Target, an SCP2 domain-containing protein from Chitinophaga: MTKTLYYPFMDTLMYAFPPTFKDVPANEGTVVSMIITTDIGGRWNIIRDVHNWTLDKQPDIRADASITLDPVTAWKLFSKSWHLADVTDKVTINGNVQLGEQALKMVSVMA
Starting binder, a 64-residue minibinder: NNLSPEEREMLVEFLKIIKKILKEYKGYPETRRKVIEHVERILRILGFSDEEIEKIISEFRKLQ

Predicted structure:
């Protein structure tokens, strides 16, 4: 999978990130990040406003929670080719566990 | 278009997911337009003509 094709697909799919958190309470300024590793990946953040979560692509923002996974795992989860329960060792949650687990639900909501 | 079998499979799955994303943004026309613009750009990268792109995009516009 090349950067030319992979990144545009994943960048578009990240519009699923804010609605995944629509019912999640958080203090204004809370940040949750999804990190797809290697040079074909990227970093996507959602930032809590007073009422909403806003998609953001700042590379160096400090996150209250982040999930990290490789490009193959990210695509396979989004496409429902893999089940999260079978690949928990391929996903890393840092920071707030509840927020990180909510971010992983993005793949379930989309599938 | 000159899609490899892998690229074709990825595109099919991608478009299915985009339909679900657009449902989450029902009532949010600015965000829906942005998503559709991303899809349009991807189709151009994959070598689709303006006519082919309009056919696909018109289906997404009807999902409002």
């Amino acid at each position: 999978m090349t950067k030319t094709l992979y990144y545009p697909f994943m960048d578009t799919l990240m519009y699923a990130f804010p609605p995944t958190f629509k019912d999640v309470p958080a203090n204004e300024g809370t940040v949750v990040s999804m990190i797809i590793t290697t040079d074909i990946g990227g970093r996507w953040n959602i930032i809590r406003d007073v009422h909403n979560w806003t998609l953001d692509k700042q590379p160096d923002i400090r996150a209250d929670a982040s999930i990290t996974l490789d490009p193959v795992t990210a695509w396979k989860l989004f496409s429902k080719s893999w089940h999260l329960a079978d690949v928990t060792d391929k996903v890393t949650i840092n920071g707030n566990v509840q927020l990180g687990e909510q971010a992983l639900k993005m793949v379930s909501v989309m599938a | 278009n000159n899609l490899s079998p892998e690229e074709r499979e990825m595109l099919v799955e991608f478009l299915k997911i985009i339909k679900k994303i657009l449902k989450e943004y029902k009532g949010y026309p600015e965000t829906r337009r942005k998503v559709i613009e991303h899809v349009e750009r991807i189709l151009r990268i994959l070598g689709f003509s303006d006519e082919e792109i309009e056919k696909i995009i018109s289906e997404f516009r009807k999902l409002q």

The site on the target is mostly greasy. Helix residues L5, Y6, P8, F9, T12, L13, Y15, A16, P19 and T20 line much of it, with W75, F78 and S79 on another helix. Loop residues M1, T2, K22 and K80 add to the edge, and K22 and K80 bring positive charge.

The starting binder meets this surface with two helices and the loop between them. From helix 1, M10, F14, I17, I18 and I21 offer nonpolar side chains, while E13 lies against W75 and E24 pairs with K22. Y25 in the loop reaches Y15 and P19. From helix 2, H38 touches T12 and Y15, I42 covers P8 and F9, and L46 meets L5.

Nothing here was measured in a lab: the structures are computed, and each effect is called from how a structure prediction model scores the interface. Each variant below starts from the best design so far, and its mutations are kept only if it is predicted to be better.

I need a binder at least as good as the starting design. Does the K20Q variant clear that bar? Yes, it is predicted to match it, though the starting design stays in place. On helix 1, the binder's K20 side chain hydrogen-bonds to the backbone of target M110 and lies against M110 and A111. Q20 loses that bond and makes only faint contact with F78, K80 and M110. Since the prediction hardly moves, the lysine's bond probably contributes little here.

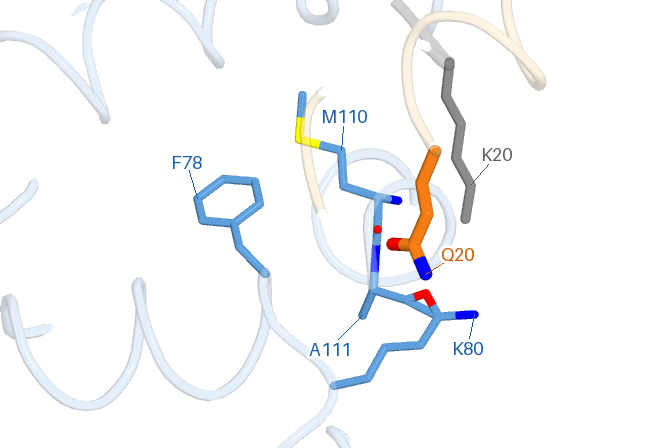
K20Q, with the old side chain in gray, the new one in orange and target residues F78, K80, M110 and A111 in blue. The close-ups each come from a single predicted structure, whose polar contacts are dashed; the text goes by what most predictions agree on, which may be fewer bonds.

Tighter or looser binding after F14H+I17L+L46V? Neither, really, according to the prediction, so the best design so far is unchanged. On helix 1, H14 still touches F9 and L13 but leaves T12, and L17 keeps L13 while losing F78 and M110. On helix 2, the smaller V46 still reaches L5. Elsewhere, binder H38 gains a hydrogen bond to D11, while K20 loses its bond to M110's backbone. Gains and losses may roughly cancel, but three mutations made together can't be judged one by one.

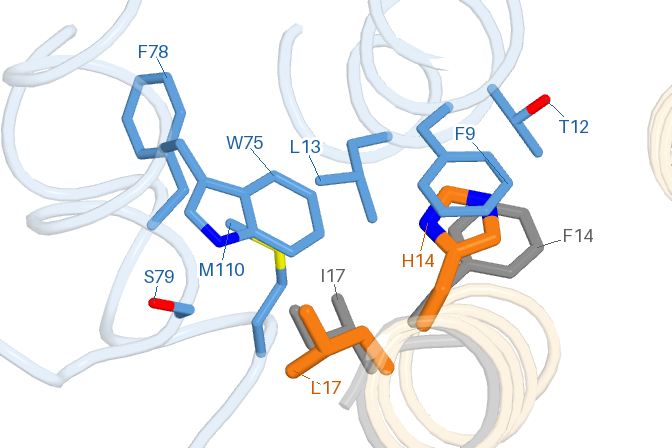
F14H and I17L beside target residues F9, T12, L13, W75, F78, S79 and M110.

How does K20W+I42Y look for binding? Poor: binding is predicted to deteriorate, and neither mutation is kept. W20 swaps the lysine's contacts with M110 and A111 for A16 and P19. On helix 2, Y42 keeps I42's hold on P8 and F9 and adds L5. Around them, M10 lets go of M1 and I17 lets go of F78. Losing K20's hydrogen bond is a weak explanation, because K20Q lost it too at no predicted cost. The bulk of the new aromatic side chains may be the trouble, but the pair doesn't show which one matters.

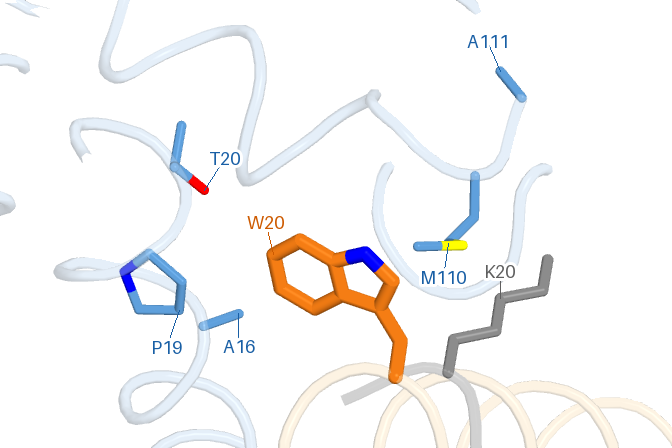
K20W beside target residues A16, P19, T20, M110 and A111.

I need a binder at least as good as the best design so far. Does the E24K variant clear that bar? Yes, and it is predicted to surpass it, so K24 is carried forward. Near the end of helix 1, E24 touches P19 and forms a salt bridge with target K22. K24 gives up both and rests against V109 instead. This was the only mutation, so the predicted gain belongs to it, yet the contacts don't explain it: on paper, a favorable charge pair has been lost.

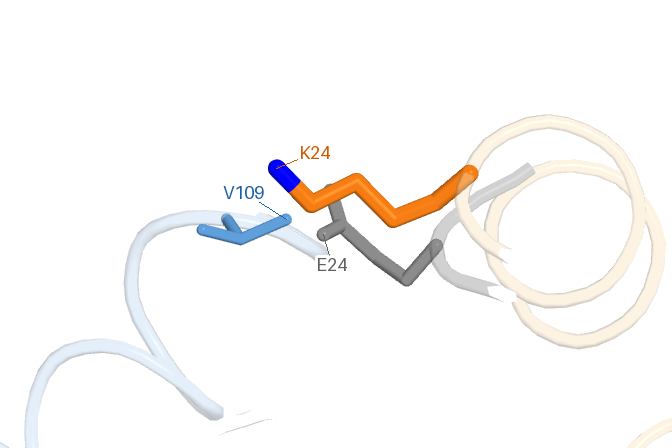
E24K, with the old binder laid onto the new pose, beside target residue V109.

Tighter or looser binding after E13V? Neither, really; the prediction is about even, and E13 stays. This helix 1 residue sits against W75. V13 keeps that contact and adds S79, while nearby I17 loses M110. Valine is nonpolar and glutamate is charged, yet both can lie beside the tryptophan, which suggests that the charge at this position matters little.

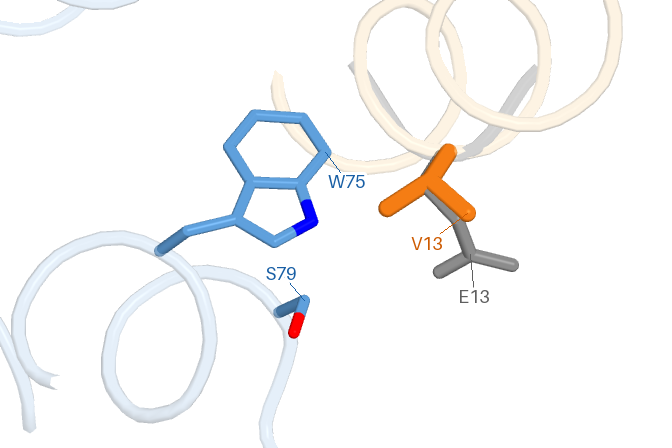
E13V beside target residues W75 and S79.

How does L11F+I18M look for binding? Unremarkable, with predicted binding unchanged, so the best design so far keeps L11 and I18. Both residues are on helix 1. L11 only grazes F9, and F11 makes fuller contact with it. I18 touches T12, and M18 adds L13. Binder T31 also gains a hydrogen bond to Y15's backbone. Against that, F14 leaves L13, V35 leaves Y15 and L46 leaves L5. The new nonpolar contacts may simply be paid for by those lost elsewhere.

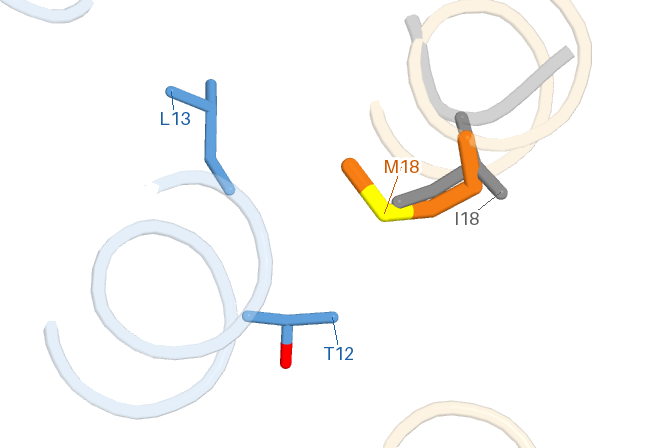
I18M beside target residues T12 and L13.

I need a binder at least as good as the best design so far. Does the E6P+E13D variant clear that bar? Yes, it is predicted to match it, but not to beat it, so neither mutation is kept. Position 6, early in helix 1, has no steady contact with the target before or after. D13 is one carbon shorter than E13 and only grazes W75. M10 gains Y6, while I17 loses M110. The weaker touch on W75 seems to cost little, in line with the result for E13V.

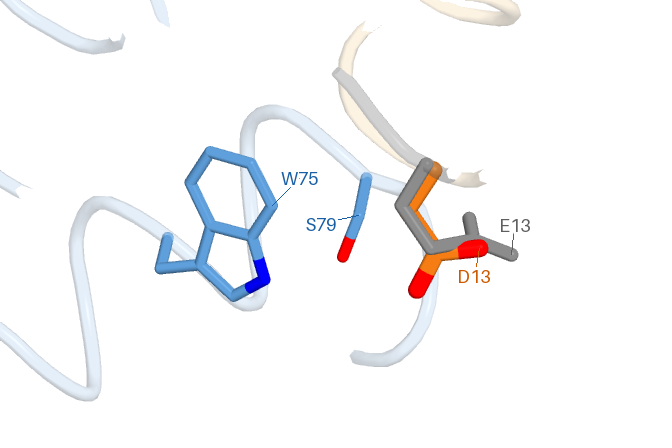
E13D beside target residues W75 and S79.

Tighter or looser binding after I18F+T31A? Looser, and by a wide margin in the prediction, so both mutations are dropped. F18 still touches T12, as I18 does. On helix 2, A31 loses T31's contact with Y15, while H38 gains a hydrogen bond to T12. These changes look too small to account for such a large predicted drop. F18's bulk might disturb the fit in a way the contact list misses, but the loss can't be pinned on either mutation.

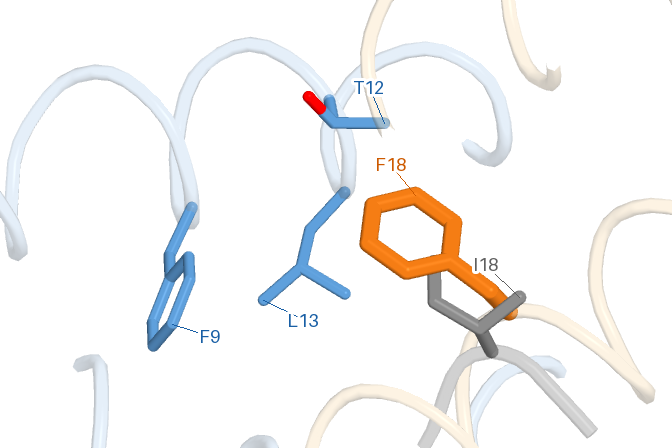
I18F beside target residues F9, T12 and L13.

How does K20R+L46N look for binding? Promising: binding is predicted to improve, and both mutations are carried forward. In the best design so far, K20 has no favorable contact and sits near K80, a like charge. R20 is still close to K80, but it now packs against that residue and hydrogen-bonds to F78's backbone. On helix 2, N46 barely reaches L5, which L46 had covered. M10 gains Y6, and I17 loses M110. Arginine's new contacts are the likelier source of the gain, though the pair doesn't prove it.

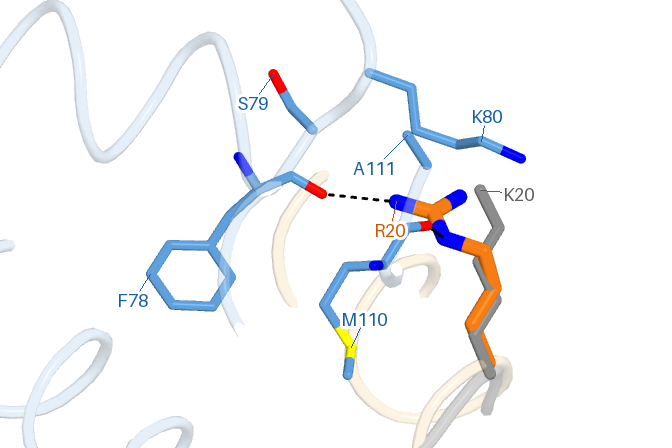
K20R beside target residues F78, S79, K80, M110 and A111.

I need a binder at least as good as the best design so far. Does the R44K variant clear that bar? Yes, it is predicted to match it, and R44 stays. This helix 2 residue has no steady contact with the target, and neither does K44. Swapping one positive side chain for another away from the interface would be expected to change little.

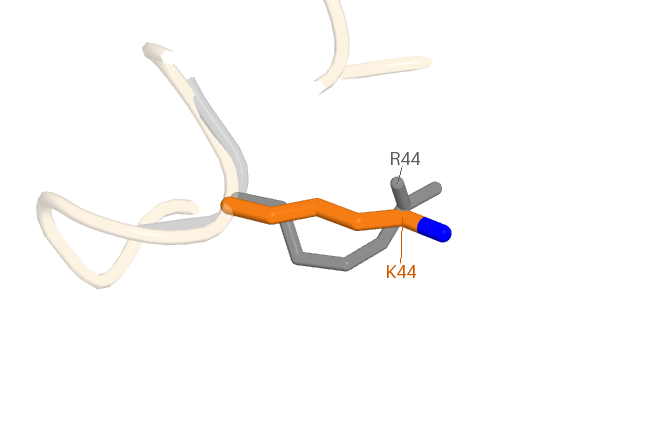
R44K, with no target residue close enough to be drawn.

Tighter or looser binding after V35I+H38S+R41K? Tighter, the prediction says, and all three mutations are carried forward. They sit on helix 2. V35 only grazes T12 and Y15, while the larger I35 settles firmly against Y15. S38 gives up H38's contact with Y15 but keeps T12 and adds a hydrogen bond to it. Position 41 has no steady contact either way. On helix 1 and in the loop, I21 loses L13 and Y25 loses A16. The better-filled space at 35 and the new bond at 38 could each help, but the variant doesn't separate them.

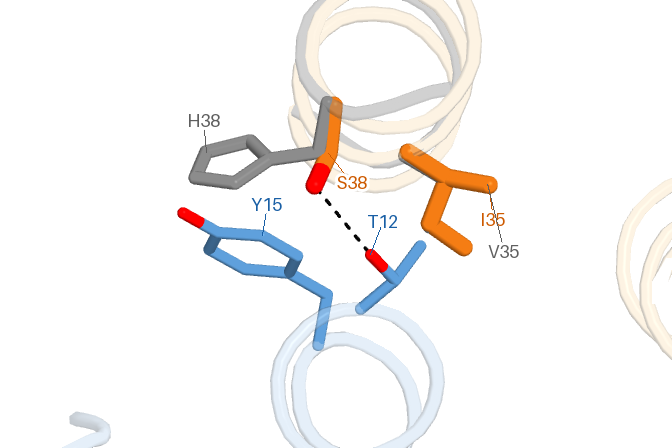
V35I and H38S beside target residues T12 and Y15.

How does I21A+Y25L+V39I look for binding? Unremarkable, with predicted binding unchanged, so the best design so far keeps all three original residues. A21 trades I21's contact with A16 for a faint one with M110. In the loop, L25 keeps P19 and adds M110, but loses Y25's hydrogen bond to T20. I39 grazes T12 just as V39 does. Nearby, E13 gains S79, and K24 bonds to V109's backbone while sitting close to K80, a like charge. The mixed gains and losses fit an even result.

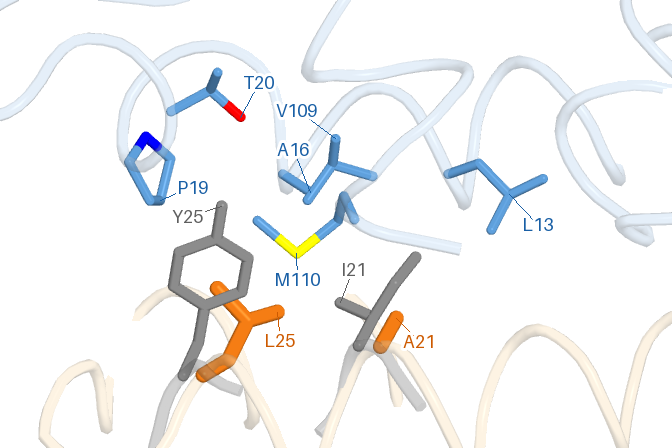
I21A and Y25L beside target residues L13, A16, P19, T20, V109 and M110.

I need a binder at least as good as the best design so far. Does the T31V+I35L+I42Y variant clear that bar? No, it is predicted to fall short, and none of it is kept. On helix 2, V31 rests on P19, L35 adds T12 to Y15, and Y42 holds P8 and gains a hydrogen bond to D11 but lets go of F9. Binder S38 gains Y15, and Y25 loses its bond to T20. Tyrosine is bulkier and more polar than isoleucine, which may suit the greasy patch at P8 and F9 less well. I42Y was also present in the weaker K20W pair, but it has never been tried alone.

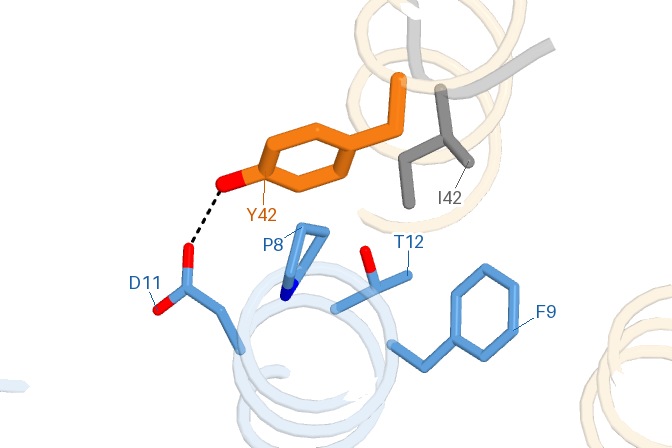
I42Y beside target residues P8, F9, D11 and T12.

Tighter or looser binding after L11E+E13D+I17L? Looser, by the model's prediction, so the best design so far stands. All three are on helix 1. E11 still touches F9, but with a charged side chain where L11 was nonpolar. D13 only grazes W75, and L17 keeps L13 and F78 while losing W75 and S79. E13D and I17L each appeared earlier in variants predicted to be about even, so the charge placed beside F9 is a reasonable suspect, though not an isolated one.

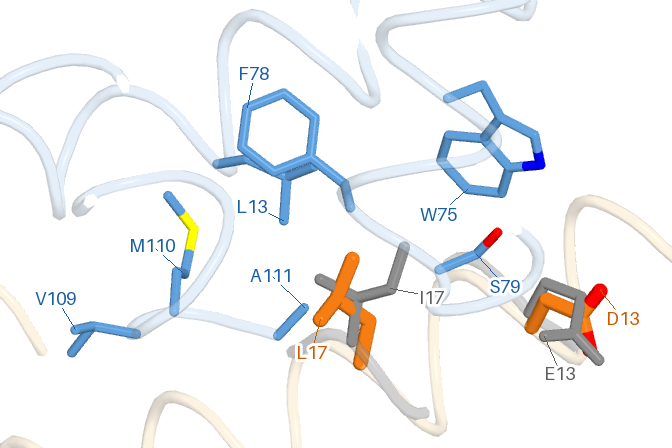
E13D and I17L beside target residues L13, W75, F78, S79, V109, M110 and A111.

How does I21A look for binding on its own? Unremarkable, with predicted binding unchanged, and I21 stays. The small A21 moves from A16 to M110, while Y25 picks up A16. That neighboring contact may make up for the lost bulk, and the result agrees with the even outcome when I21A came with two other mutations.

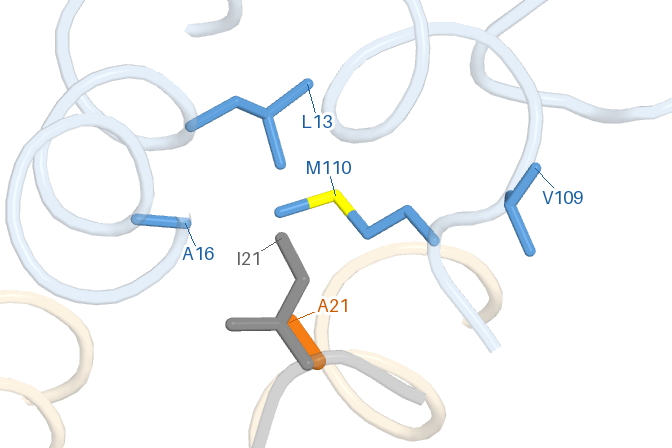
I21A beside target residues L13, A16, V109 and M110.

I need a binder at least as good as the best design so far. Does the I17Y+I35M variant clear that bar? No, it is predicted to fall short, and both isoleucines stay. Y17 gains M110 and A111, including a hydrogen bond to M110's backbone, but loses W75 and S79. M35 keeps Y15 and adds T12. More contacts, then, don't bring a better prediction. A large, partly polar side chain may fit poorly where I17 sits among L13, W75 and F78, but M35 could share the blame.

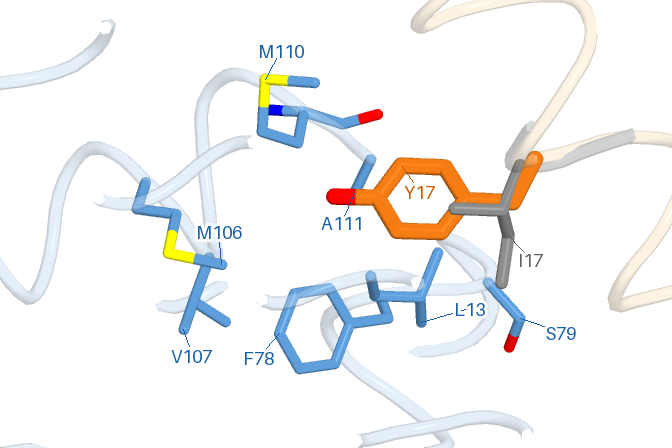
I17Y beside target residues L13, F78, S79, M106, V107, M110 and A111.

The best design overall is therefore the one that carries E24K, K20R+L46N and V35I+H38S+R41K. It is predicted to be far better than the starting design, with a confidently modelled interface.

Final binder: NNLSPEEREMLVEFLKIIKRILKKYKGYPETRRKIIESVEKILRINGFSDEEIEKIISEFRKLQ

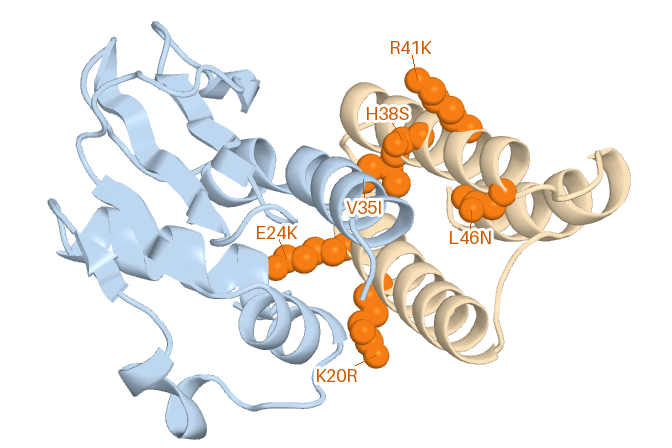
The whole final complex, with the target in pale blue, the binder in pale orange and the side chains that differ from the start as orange spheres.

What does this target want from a binder? The predictions favor a nonpolar ridge on helix 1: M10 over M1, Y6, F9 and W75, L11 and F14 on F9, and I17 among L13, W75, F78 and S79. On helix 2, I42 covers P8 and F9, and I35 sits on Y15. Isoleucine is the safest choice at 17, 35 and 42, since no replacement tried there from the design of the time is predicted to improve on it, though every one came with other mutations.

Around that ridge, polar side chains can earn a place. Arginine at 20 can use F78's backbone and pack beside K80, and serine at 38 can bond to T12. Both arrived in predicted gains shared with other mutations. Lysine at 24 has the clearest support, because it was tested alone, even though its contacts don't say why it helps.

Some positions are forgiving: 13 accepts valine, 21 accepts alanine and 44 accepts lysine with little predicted change. What to avoid is less certain, as every predicted loss came from combined mutations. The prudent course is to keep tyrosine out of 17 and 42, a negative charge away from F9 at 11, and the I18F+T31A pair out altogether. A new contact or hydrogen bond is not enough by itself; what it displaces matters too.